A site built from an exposed β-strand edge and the hydrophobic side chains around it poses a double problem: a partner must satisfy backbone hydrogen bonds while covering nonpolar surface interspersed with polar and charged groups. The target here, a CHRD domain-containing protein from Streptomycetaceae, presented such a site to a 74-residue minibinder.

Target sequence: MSRLALTPSVQPKTGTTAPLNLTAQLTAGALSGNTGVSFTNTGREVLYIQSGATATIASVQIGTTIEGQAVGPIALNLHSSAVDVIGPFPTDENQANGQIYVDFTTPANVTGVALVQNGGVF

Starting binder: SIYERIRRRVYRFLSQFLRQLYGVADDDDDDAAVAAALARMRMRMRLKRAGGRRYILVEVEIAGFRFYFPFFLQ

Predicted complex (target, then binder):
């Protein structure tokens, strides 16, 4: 079990080019044997997940506790042959190190990931 | 209500996302393509649990994208 550390990109603001950057990032975003991803969360990050012919579950791990008890993960059903978008993430979901962890039940079904940082406040 | 506040936050985020996706200026609030996409979106809100913590999961299908927005309740 290991997590691919993601570095966000800033989506360019042009009238003609925004979708092409996301496609290239997903194509280059193989998990490479990792079972999940991690990234620093400032509240402005959005995670794109591309699935192959069979989808899996993305589990967003919660880093906080409620009255000393662990909070279970947020389980999200991904969709086959599609791109799913998760986020933005509230920072109170962060691990103690300021990261968000997302793990996949069947990592082989994920064909690409991309992390994009938006300038807006959510 | 909490559902109204969530809807406004999701709408604001999606409007900004669509403007970035279509290359529309940040201050152009009346772009027809953005307005058309927002008018056609499908939104579903469901109450869920992550262990002992409740959250509202907002699922949105818009412009060929599917979004998940978790909002924790306290």
């Amino acid at each position: 079990m290991s997590r691919l550390a993601l570095t966000p990109s800033v989506q360019p603001k042009t009238g003609t080019t925004a979708p092409l950057n996301l496609t290239a990032q997903l194509t280059a975003g193989a998990l490479s044997g990792n079972t999940g991803v991690s990234f620093t969360n400032t509240g402005r990050e959005v995670l794109y997940i591309q699935s192959g012919a069979t989808a899996t579950i993305a589990s967003v791990q919660i880093g906080t506790t409620i009255e000393g008890q662990a909070v279970g993960p947020i389980a999200l059903n991904l969709h086959s042959s599609a791109v799913d978008v998760i986020g933005p993430f509230p920072t109170d979901e962060n691990q103690a190190n300021g990261q968000i962890y997302v793990d996949f039940t069947t990592p082989a079904n994920v064909t690409g990931v991309a992390l994009v940082q938006n300038g807006g406040v959510f | 209500s909490i559902y109204e506040r969530i809807r406004r936050r999701v709408y604001r985020f999606l409007s900004q996302f669509l403007r970035q996706l279509y290359g529309v200026a940040d201050d152009d609030d009346d772009d027809a393509a953005v307005a058309a996409a927002l008018a056609r979106m499908r939104m579903r809100m469901r109450l869920k649990r992550a262990g002992g913590r409740r959250y509202i999961l907002v699922e949105v299908e818009i412009a060929g994208f599917r979004f998940y927005f978790p909002f924790f309740l306290q």

The binder's third strand paired with the target backbone at Val85 and Gly87, while its first helix lay against target Val46, Tyr48 and Phe122. All structures and binding effects described here came from computation rather than experiment. Each round edited the template, the best binder so far, and its edits were discarded unless the prediction improved.

## Round 1: Positions 26 and 72

The pair p.Asp26Glu/p.Phe72Pro was predicted to be damaging. Binder Asp26 had only grazed target Lys13, whereas Phe72 had rested against target Ile62, Ile74 and Glu93. The variant could not be placed reliably on the target. Proline removed both an aromatic ring and a backbone NH, plausibly unsettling the strand's end.

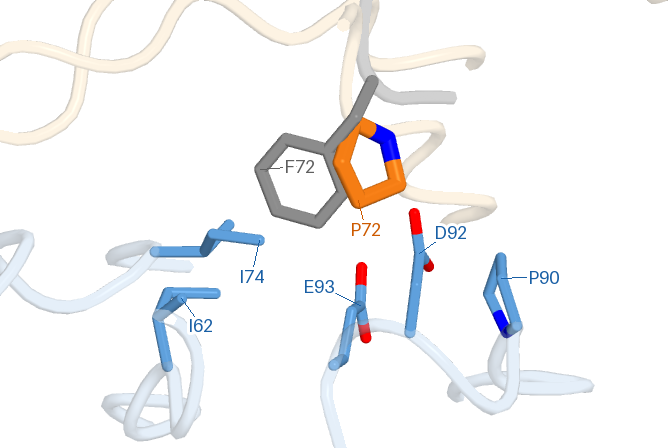
Binder p.Phe72Pro, with the old side chain gray, the new one orange, and target residues including Ile62, Ile74 and Glu93 blue. Here and below, any dashes link polar atoms that lie close in one sampled model; the text follows the consensus of the predictions, so the two can differ.

## Round 2: Positions 52 and 72

With p.Gly52Arg/p.Phe72Pro, predicted binding was weaker, and no dependable complex emerged. Binder Gly52 had occupied a loop without lasting target contact. The recurring proline cast suspicion on position 72, although arginine might also have restricted the loop.

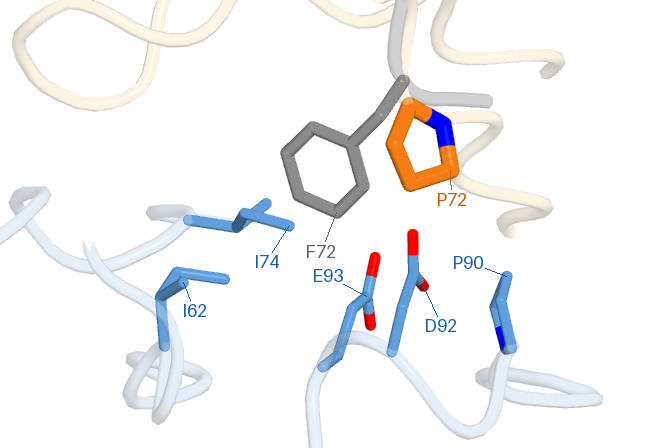
Binder p.Phe72Pro beside target Ile62, Ile74, Pro90, Asp92 and Glu93.

## Round 3: Positions 51 and 71

The variant p.Gly51Ile/p.Phe71Met came out behind in the prediction, its placement uncertain. Binder Gly51 had brushed target Gly72, and binder Phe71 had leaned on target Phe122. A branched residue may have strained the loop, or flexible methionine may have replaced the flat ring poorly.

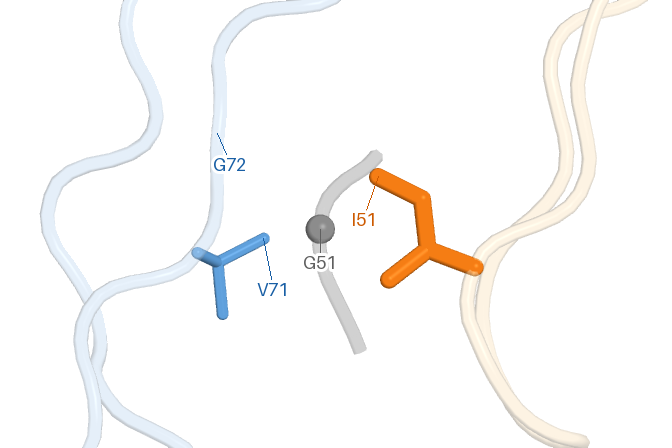
Binder p.Gly51Ile, superimposed on the template's pose, near target Val71 and Gly72.

## Round 4: Positions 22 and 72

The combination p.Tyr22Phe/p.Phe72Asn underperformed in silico and gave no trustworthy binding geometry. Binder Tyr22 had made only glancing contact with target Gly15. Asparagine, unlike proline, preserved the backbone NH at 72, suggesting that the shared liability was the missing ring against target Ile62 and Ile74.

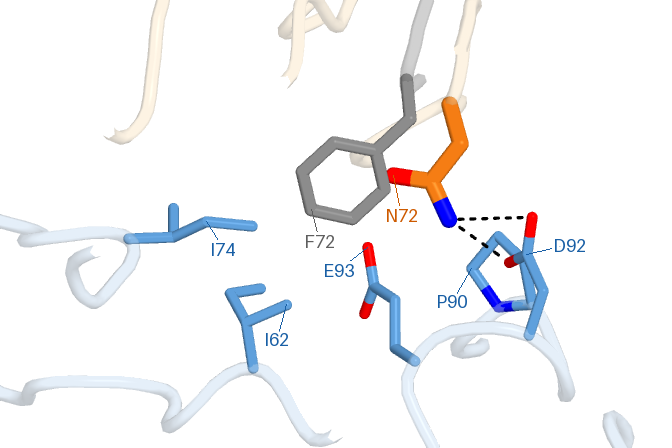
Binder p.Phe72Asn among target residues including Ile62, Ile74 and Glu93.

## Round 5: Positions 17 and 51

For p.Phe17Leu/p.Gly51Val, predicted binding was much weaker, and the complex was unresolved. The binder's helical Phe17 had met target Tyr48, an aromatic pairing that leucine could not reproduce. Binder Gly51 had again become a branched residue, however, so loop strain remained another explanation.

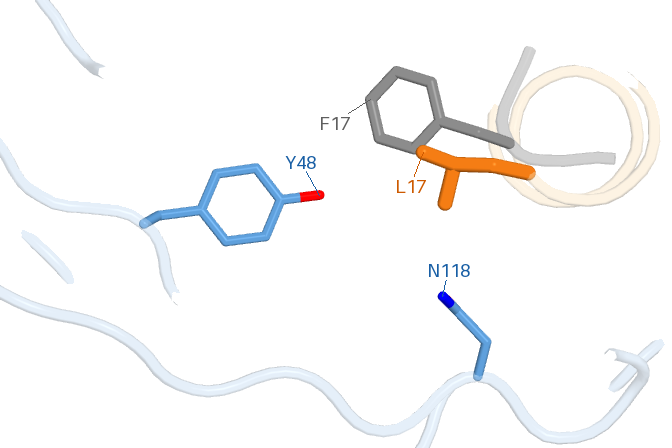
Binder p.Phe17Leu with target Tyr48 and Asn118.

## Round 6: Positions 10 and 26

The edits p.Val10Ile/p.Asp26Ile were predicted to be tolerated, without benefit. Binder position 10 lost its faint contact with target Phe122, while Ile26 skimmed target Lys13, Thr14, Gly15 and Thr17. The added hydrocarbon apparently found little to bury against this polar loop.

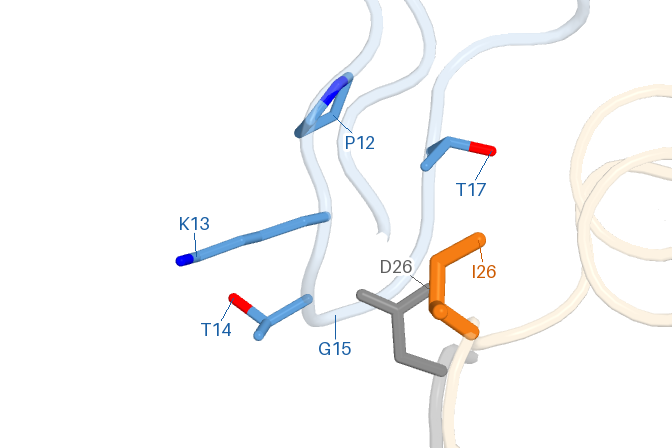
Binder p.Asp26Ile alongside target Pro12, Lys13, Thr14, Gly15 and Thr17.

## Round 7: Positions 50 and 55

A binder carrying p.Ala50Thr/p.Tyr55His was predicted to bind more weakly. In the template, Tyr55 had covered target Ile74, and Ala50 had lightly touched the target stretch from Val71 to Ile74. More polar replacements may have suited this hydrophobic patch less well, though their contacts could not be established.

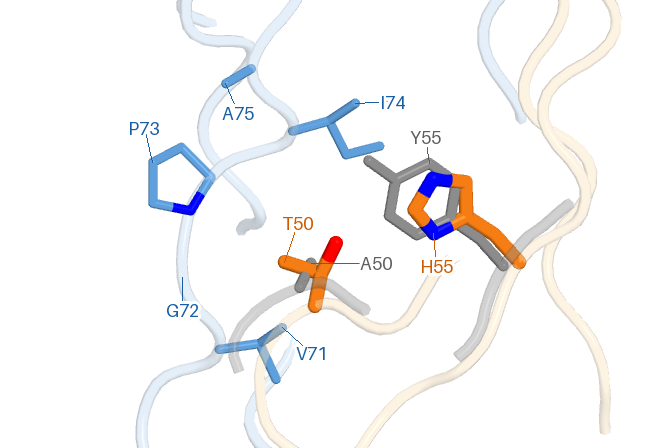
Binder p.Ala50Thr/p.Tyr55His beside the target stretch from Val71 to Ala75.

## Round 8: Positions 16 and 55

The pair p.Gln16Asp/p.Tyr55Trp fell behind in the prediction, with no convincing bound arrangement. Binder Gln16 had grazed target Gly119 and Gly120. Aspartate, a poor helix former, could have destabilized that segment, or tryptophan could have fitted awkwardly where tyrosine had met target Ile74.

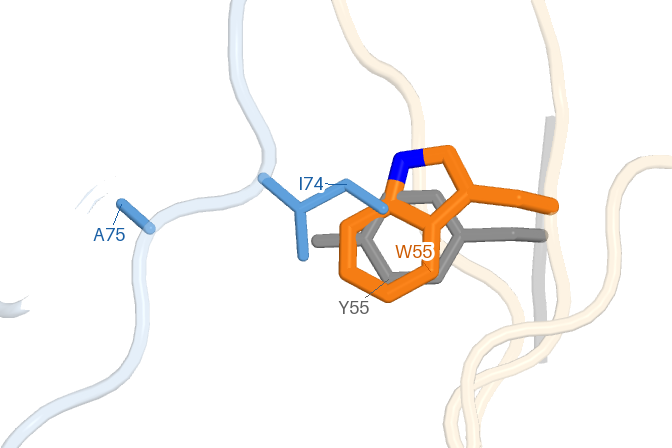
Binder p.Tyr55Trp with target Ile74 and Ala75.

## Round 9: Positions 66 and 69

Together, p.Arg66Lys/p.Phe69Tyr were predicted to be damaging. Binder Arg66 had lain against target His79 and hydrogen-bonded to it, while Phe69 had nestled against target Gly87, Pro88 and Phe122. Losing the planar guanidinium or burying a hydroxyl might have been costly, but no reliable structure distinguished these possibilities.

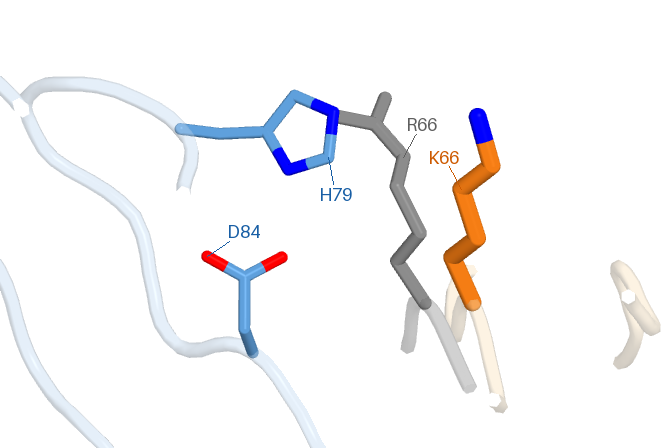
Binder p.Arg66Lys near target His79 and Asp84.

## Round 10: Positions 20 and 53

The variant p.Gln20Met/p.Arg53Asn underperformed in silico, its orientation undetermined. Binder Gln20 had contacted target Gln11, and Arg53 had touched target Ile66 while forming a salt bridge with target Asp92. Short, neutral asparagine could not sustain that ion pair, and methionine lacked glutamine's amide; either loss could have mattered.

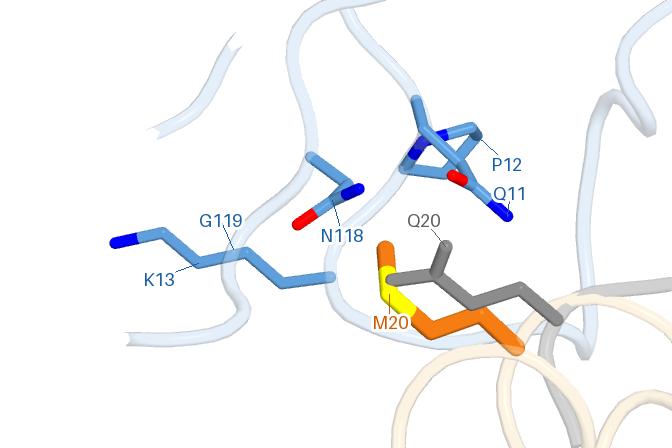
Binder p.Gln20Met with target Gln11, Pro12, Lys13, Asn118 and Gly119.

## Round 11: Positions 26 and 70

With p.Asp26Glu/p.Pro70Ile, the design was predicted to bind far more tightly and became the template. The longer Glu26 reached target Thr14, while Ile70 kept proline's contact with target Ile74. Elsewhere, binder Phe17 gained target Leu20 as a neighbour, and binder Gln20 formed hydrogen bonds to target Asn118 and the target Lys13 backbone.

Replacing proline with a strand-favoring residue may have regularized the pairing strand and helped the helix settle. Neither edit was tested alone, so the credit could not be divided.

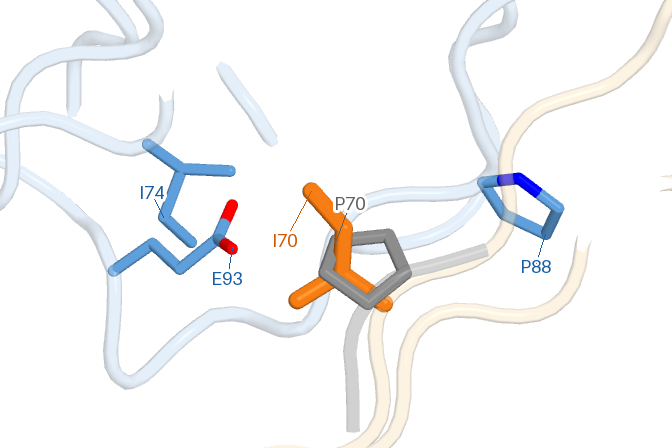
Binder p.Pro70Ile beside target Ile74, Pro88 and Glu93.

## Round 12: Positions 9 and 69

The edits p.Arg9Met/p.Phe69Leu came out far behind in the prediction. Binder position 9 gave up only a marginal contact with target Phe122. Leu69 retained target Gly87 but lost target Pro88, and the binder helix lost its Phe17 packing against target Leu20 and its hydrogen bond to target Lys13. Aromatic faces stack well on proline, making the missing ring the likelier cause.

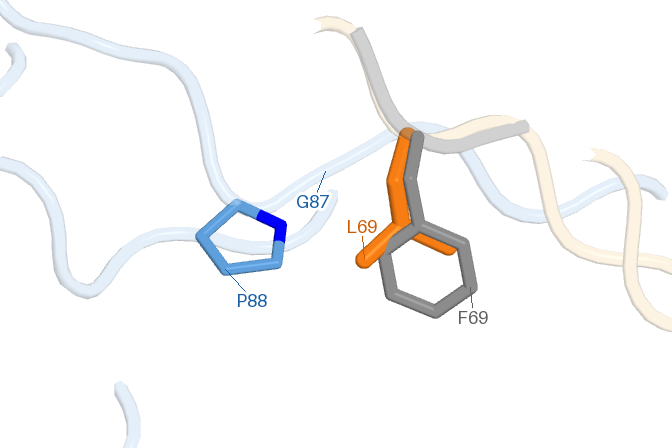
Binder p.Phe69Leu with target Gly87 and Pro88.

## Round 13: Positions 9 and 12

After p.Arg9Ser/p.Arg12Lys, predicted binding was essentially unchanged. Ser9 and Lys12 no longer reached target Phe122 and Val121, respectively, while binder Gln16 gained a hydrogen bond to target Asn118. The arginine contacts seemed dispensable, or were offset by that bond.

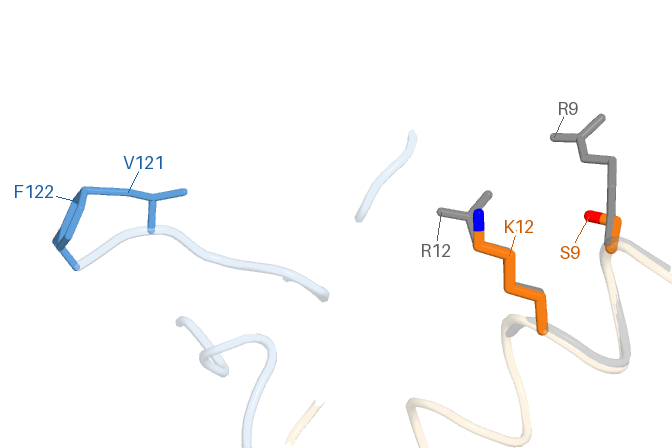
Binder p.Arg9Ser/p.Arg12Lys near target Val121 and Phe122.

## Round 14: Positions 44 and 50

The pair p.Arg44Gln/p.Ala50Val was predicted to be tolerated but was not retained. Binder position 44 made no persistent target contact in either form. Val50 pressed more closely than alanine against target Val71, Gly72 and Ile74, but binder Gln20 lost its bond to the target Lys13 backbone, perhaps cancelling the gain.

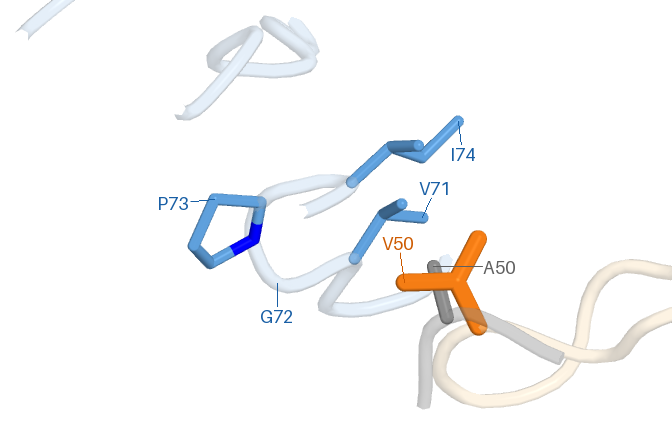
Binder p.Ala50Val alongside target Val71, Gly72, Pro73 and Ile74.

## Round 15: Positions 12 and 20

Introducing p.Arg12Glu/p.Gln20Glu made predicted binding much weaker. Binder Gln20 had hydrogen-bonded to target Asn118 and the target backbone at Pro12, Lys13 and Leu20; glutamate kept only the packing against target Gln11. Binder Glu12 and Phe65 lost touch with target Val121 and Val83, respectively, although binder Tyr68 gained target Ile86.

A carboxylate cannot donate hydrogen bonds as an amide does, which plausibly explained the network's collapse. The charge reversal at 12 may also have contributed.

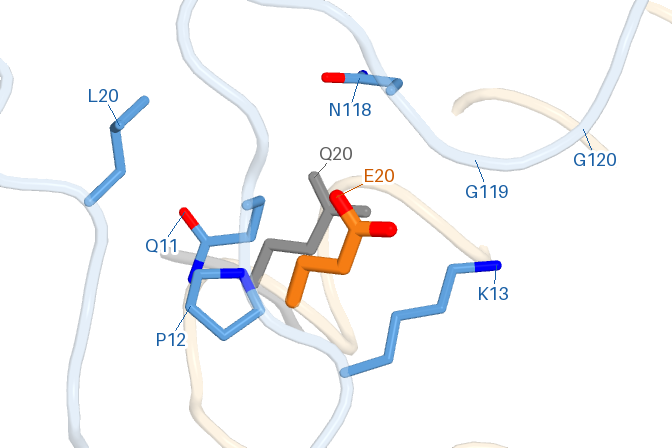
Binder p.Gln20Glu among target residues including Gln11, Pro12, Lys13, Leu20 and Asn118.

## Round 16: Positions 13 and 53

The combination p.Phe13Tyr/p.Arg53Ala underperformed in silico. Tyr13 exchanged packing against target Val46 for a hydrogen bond to target Asn118, while Ala53 forfeited the salt bridge to target Asp92 and a hydrogen bond to target Thr64. The binder helix also lost contacts with target Leu20 and Tyr48. New contacts from binder Ala50 to target Gly72, and binder Phe72 to target Ile66, apparently did not compensate.

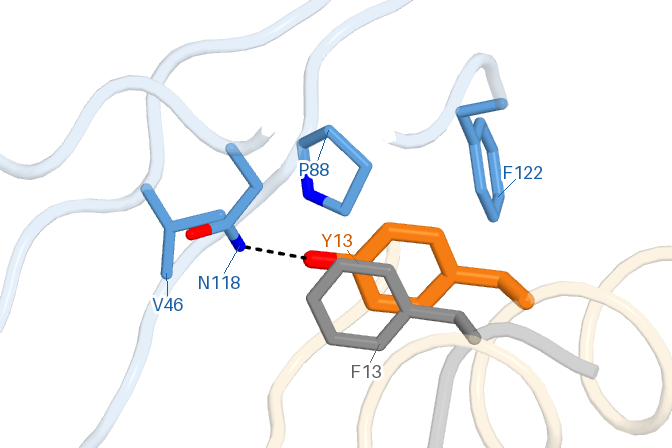
Binder p.Phe13Tyr with target Val46, Pro88, Asn118 and Phe122.

## Round 17: Positions 50 and 70

The edits p.Ala50Val/p.Ile70Lys were predicted to be advantageous and entered the template. Val50 rested on target Val71 and Ile74. Lys70 preserved the contact with target Ile74, extended to target Pro90 and formed a salt bridge with target Glu93. Binder Arg66 gained backbone pairing with target Val83, although binder Gln20 lost its bonds to target Lys13 and Asn118, and binder Phe72 left target Ile62.

Lysine seemed to suit this boundary, offering methylenes to the nonpolar surface and a charge to the acid beyond. The neutral result with Val50 in round 14 pointed toward lysine without isolating its effect.

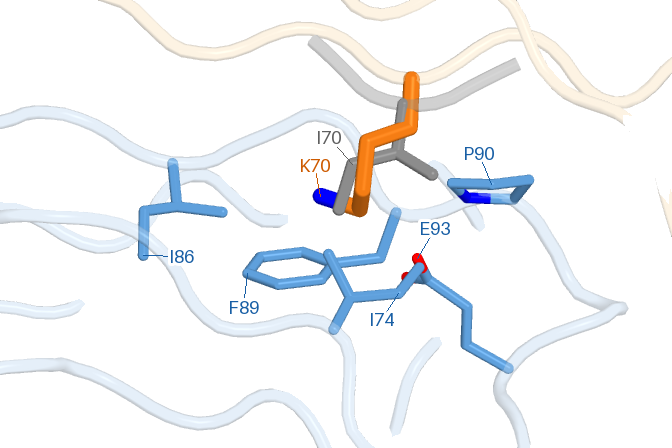
Binder p.Ile70Lys beside target Ile74, Ile86, Phe89, Pro90 and Glu93.

## Round 18: Positions 15 and 72

The pair p.Ser15Ala/p.Phe72Asp was predicted to be severely damaging, leaving no credible complex. Binder Ser15 had lacked a regular target partner, but Phe72 had lain across target Pro90, Asp92 and Glu93. Aspartate probably compounded the loss of the ring with repulsion from those acids.

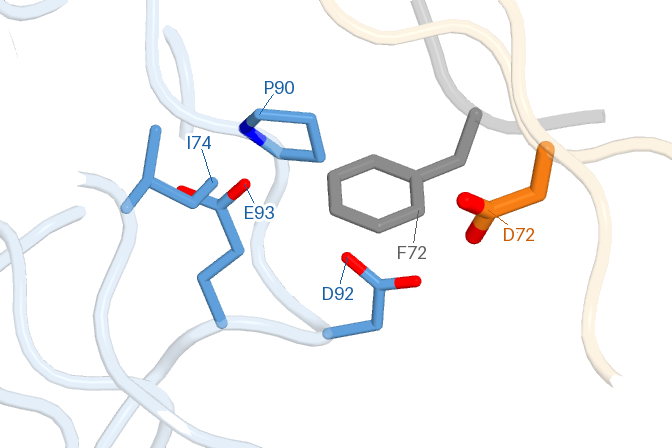
Binder p.Phe72Asp with target Ile74, Pro90, Asp92 and Glu93.

## Round 19: Positions 17 and 66

With p.Phe17Met/p.Arg66Glu, the design was predicted to bind far more weakly and could not be positioned with confidence. Binder Phe17 had contacted target Leu20 and Tyr48. Arg66 had leaned on target His79 while pairing with the target backbone at Val83 and Val85. Lost aromatic packing, repulsion from nearby target Asp84, or both could have been responsible.

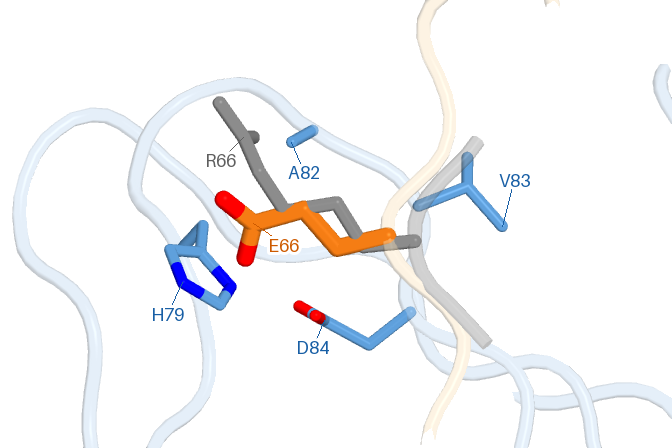
Binder p.Arg66Glu, superimposed on the template's pose, near target His79, Ala82, Val83 and Asp84.

## What the predictions favored

The best design carried p.Asp26Glu/p.Ala50Val/p.Pro70Lys and came out far ahead of the starting binder in the prediction.

Final binder: SIYERIRRRVYRFLSQFLRQLYGVAEDDDDDAAVAAALARMRMRMRLKRVGGRRYILVEVEIAGFRFYFKFFLQ

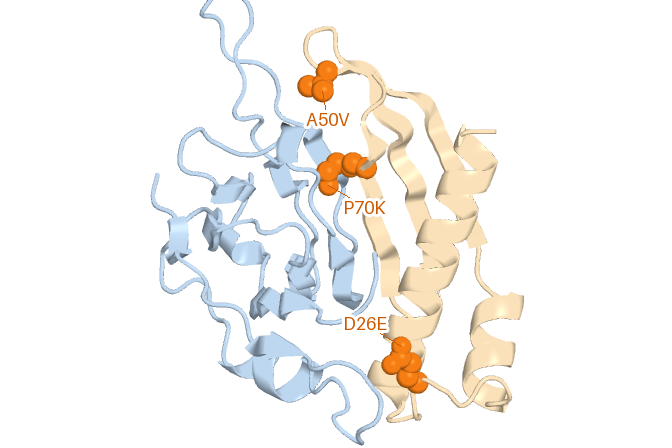
The final complex, with the target pale blue, the binder pale orange, and side chains differing from the start as orange spheres.

The predictions favored a binder strand paired through Arg66 and Tyr68 with target Val83, Val85 and Gly87, flanked by aromatic side chains. Binder Phe13 and Phe69 covered target Pro88, Phe17 met target Leu20 and Tyr48, and Tyr55 and Val50 shielded target Ile74. Binder Leu57, Phe65, Phe67 and Tyr68 added packing but were never varied.

At the margins, the preferred binder offered Arg53 and Lys70 to target Asp92 and Glu93, with Phe72 alongside, and kept a neutral amide at position 20. Binder positions 9, 10, 26 and 44 appeared permissive.

Although paired edits left individual causes uncertain, the predictions argued against proline in the pairing strand, acids at binder positions 20, 66 or 72, branched replacements for Gly51, and removal of the interfacial rings. Even conservative exchanges at 13, 55, 66 and 69 accompanied weaker predicted binding, suggesting that this site selected for side-chain shape as well as chemical class.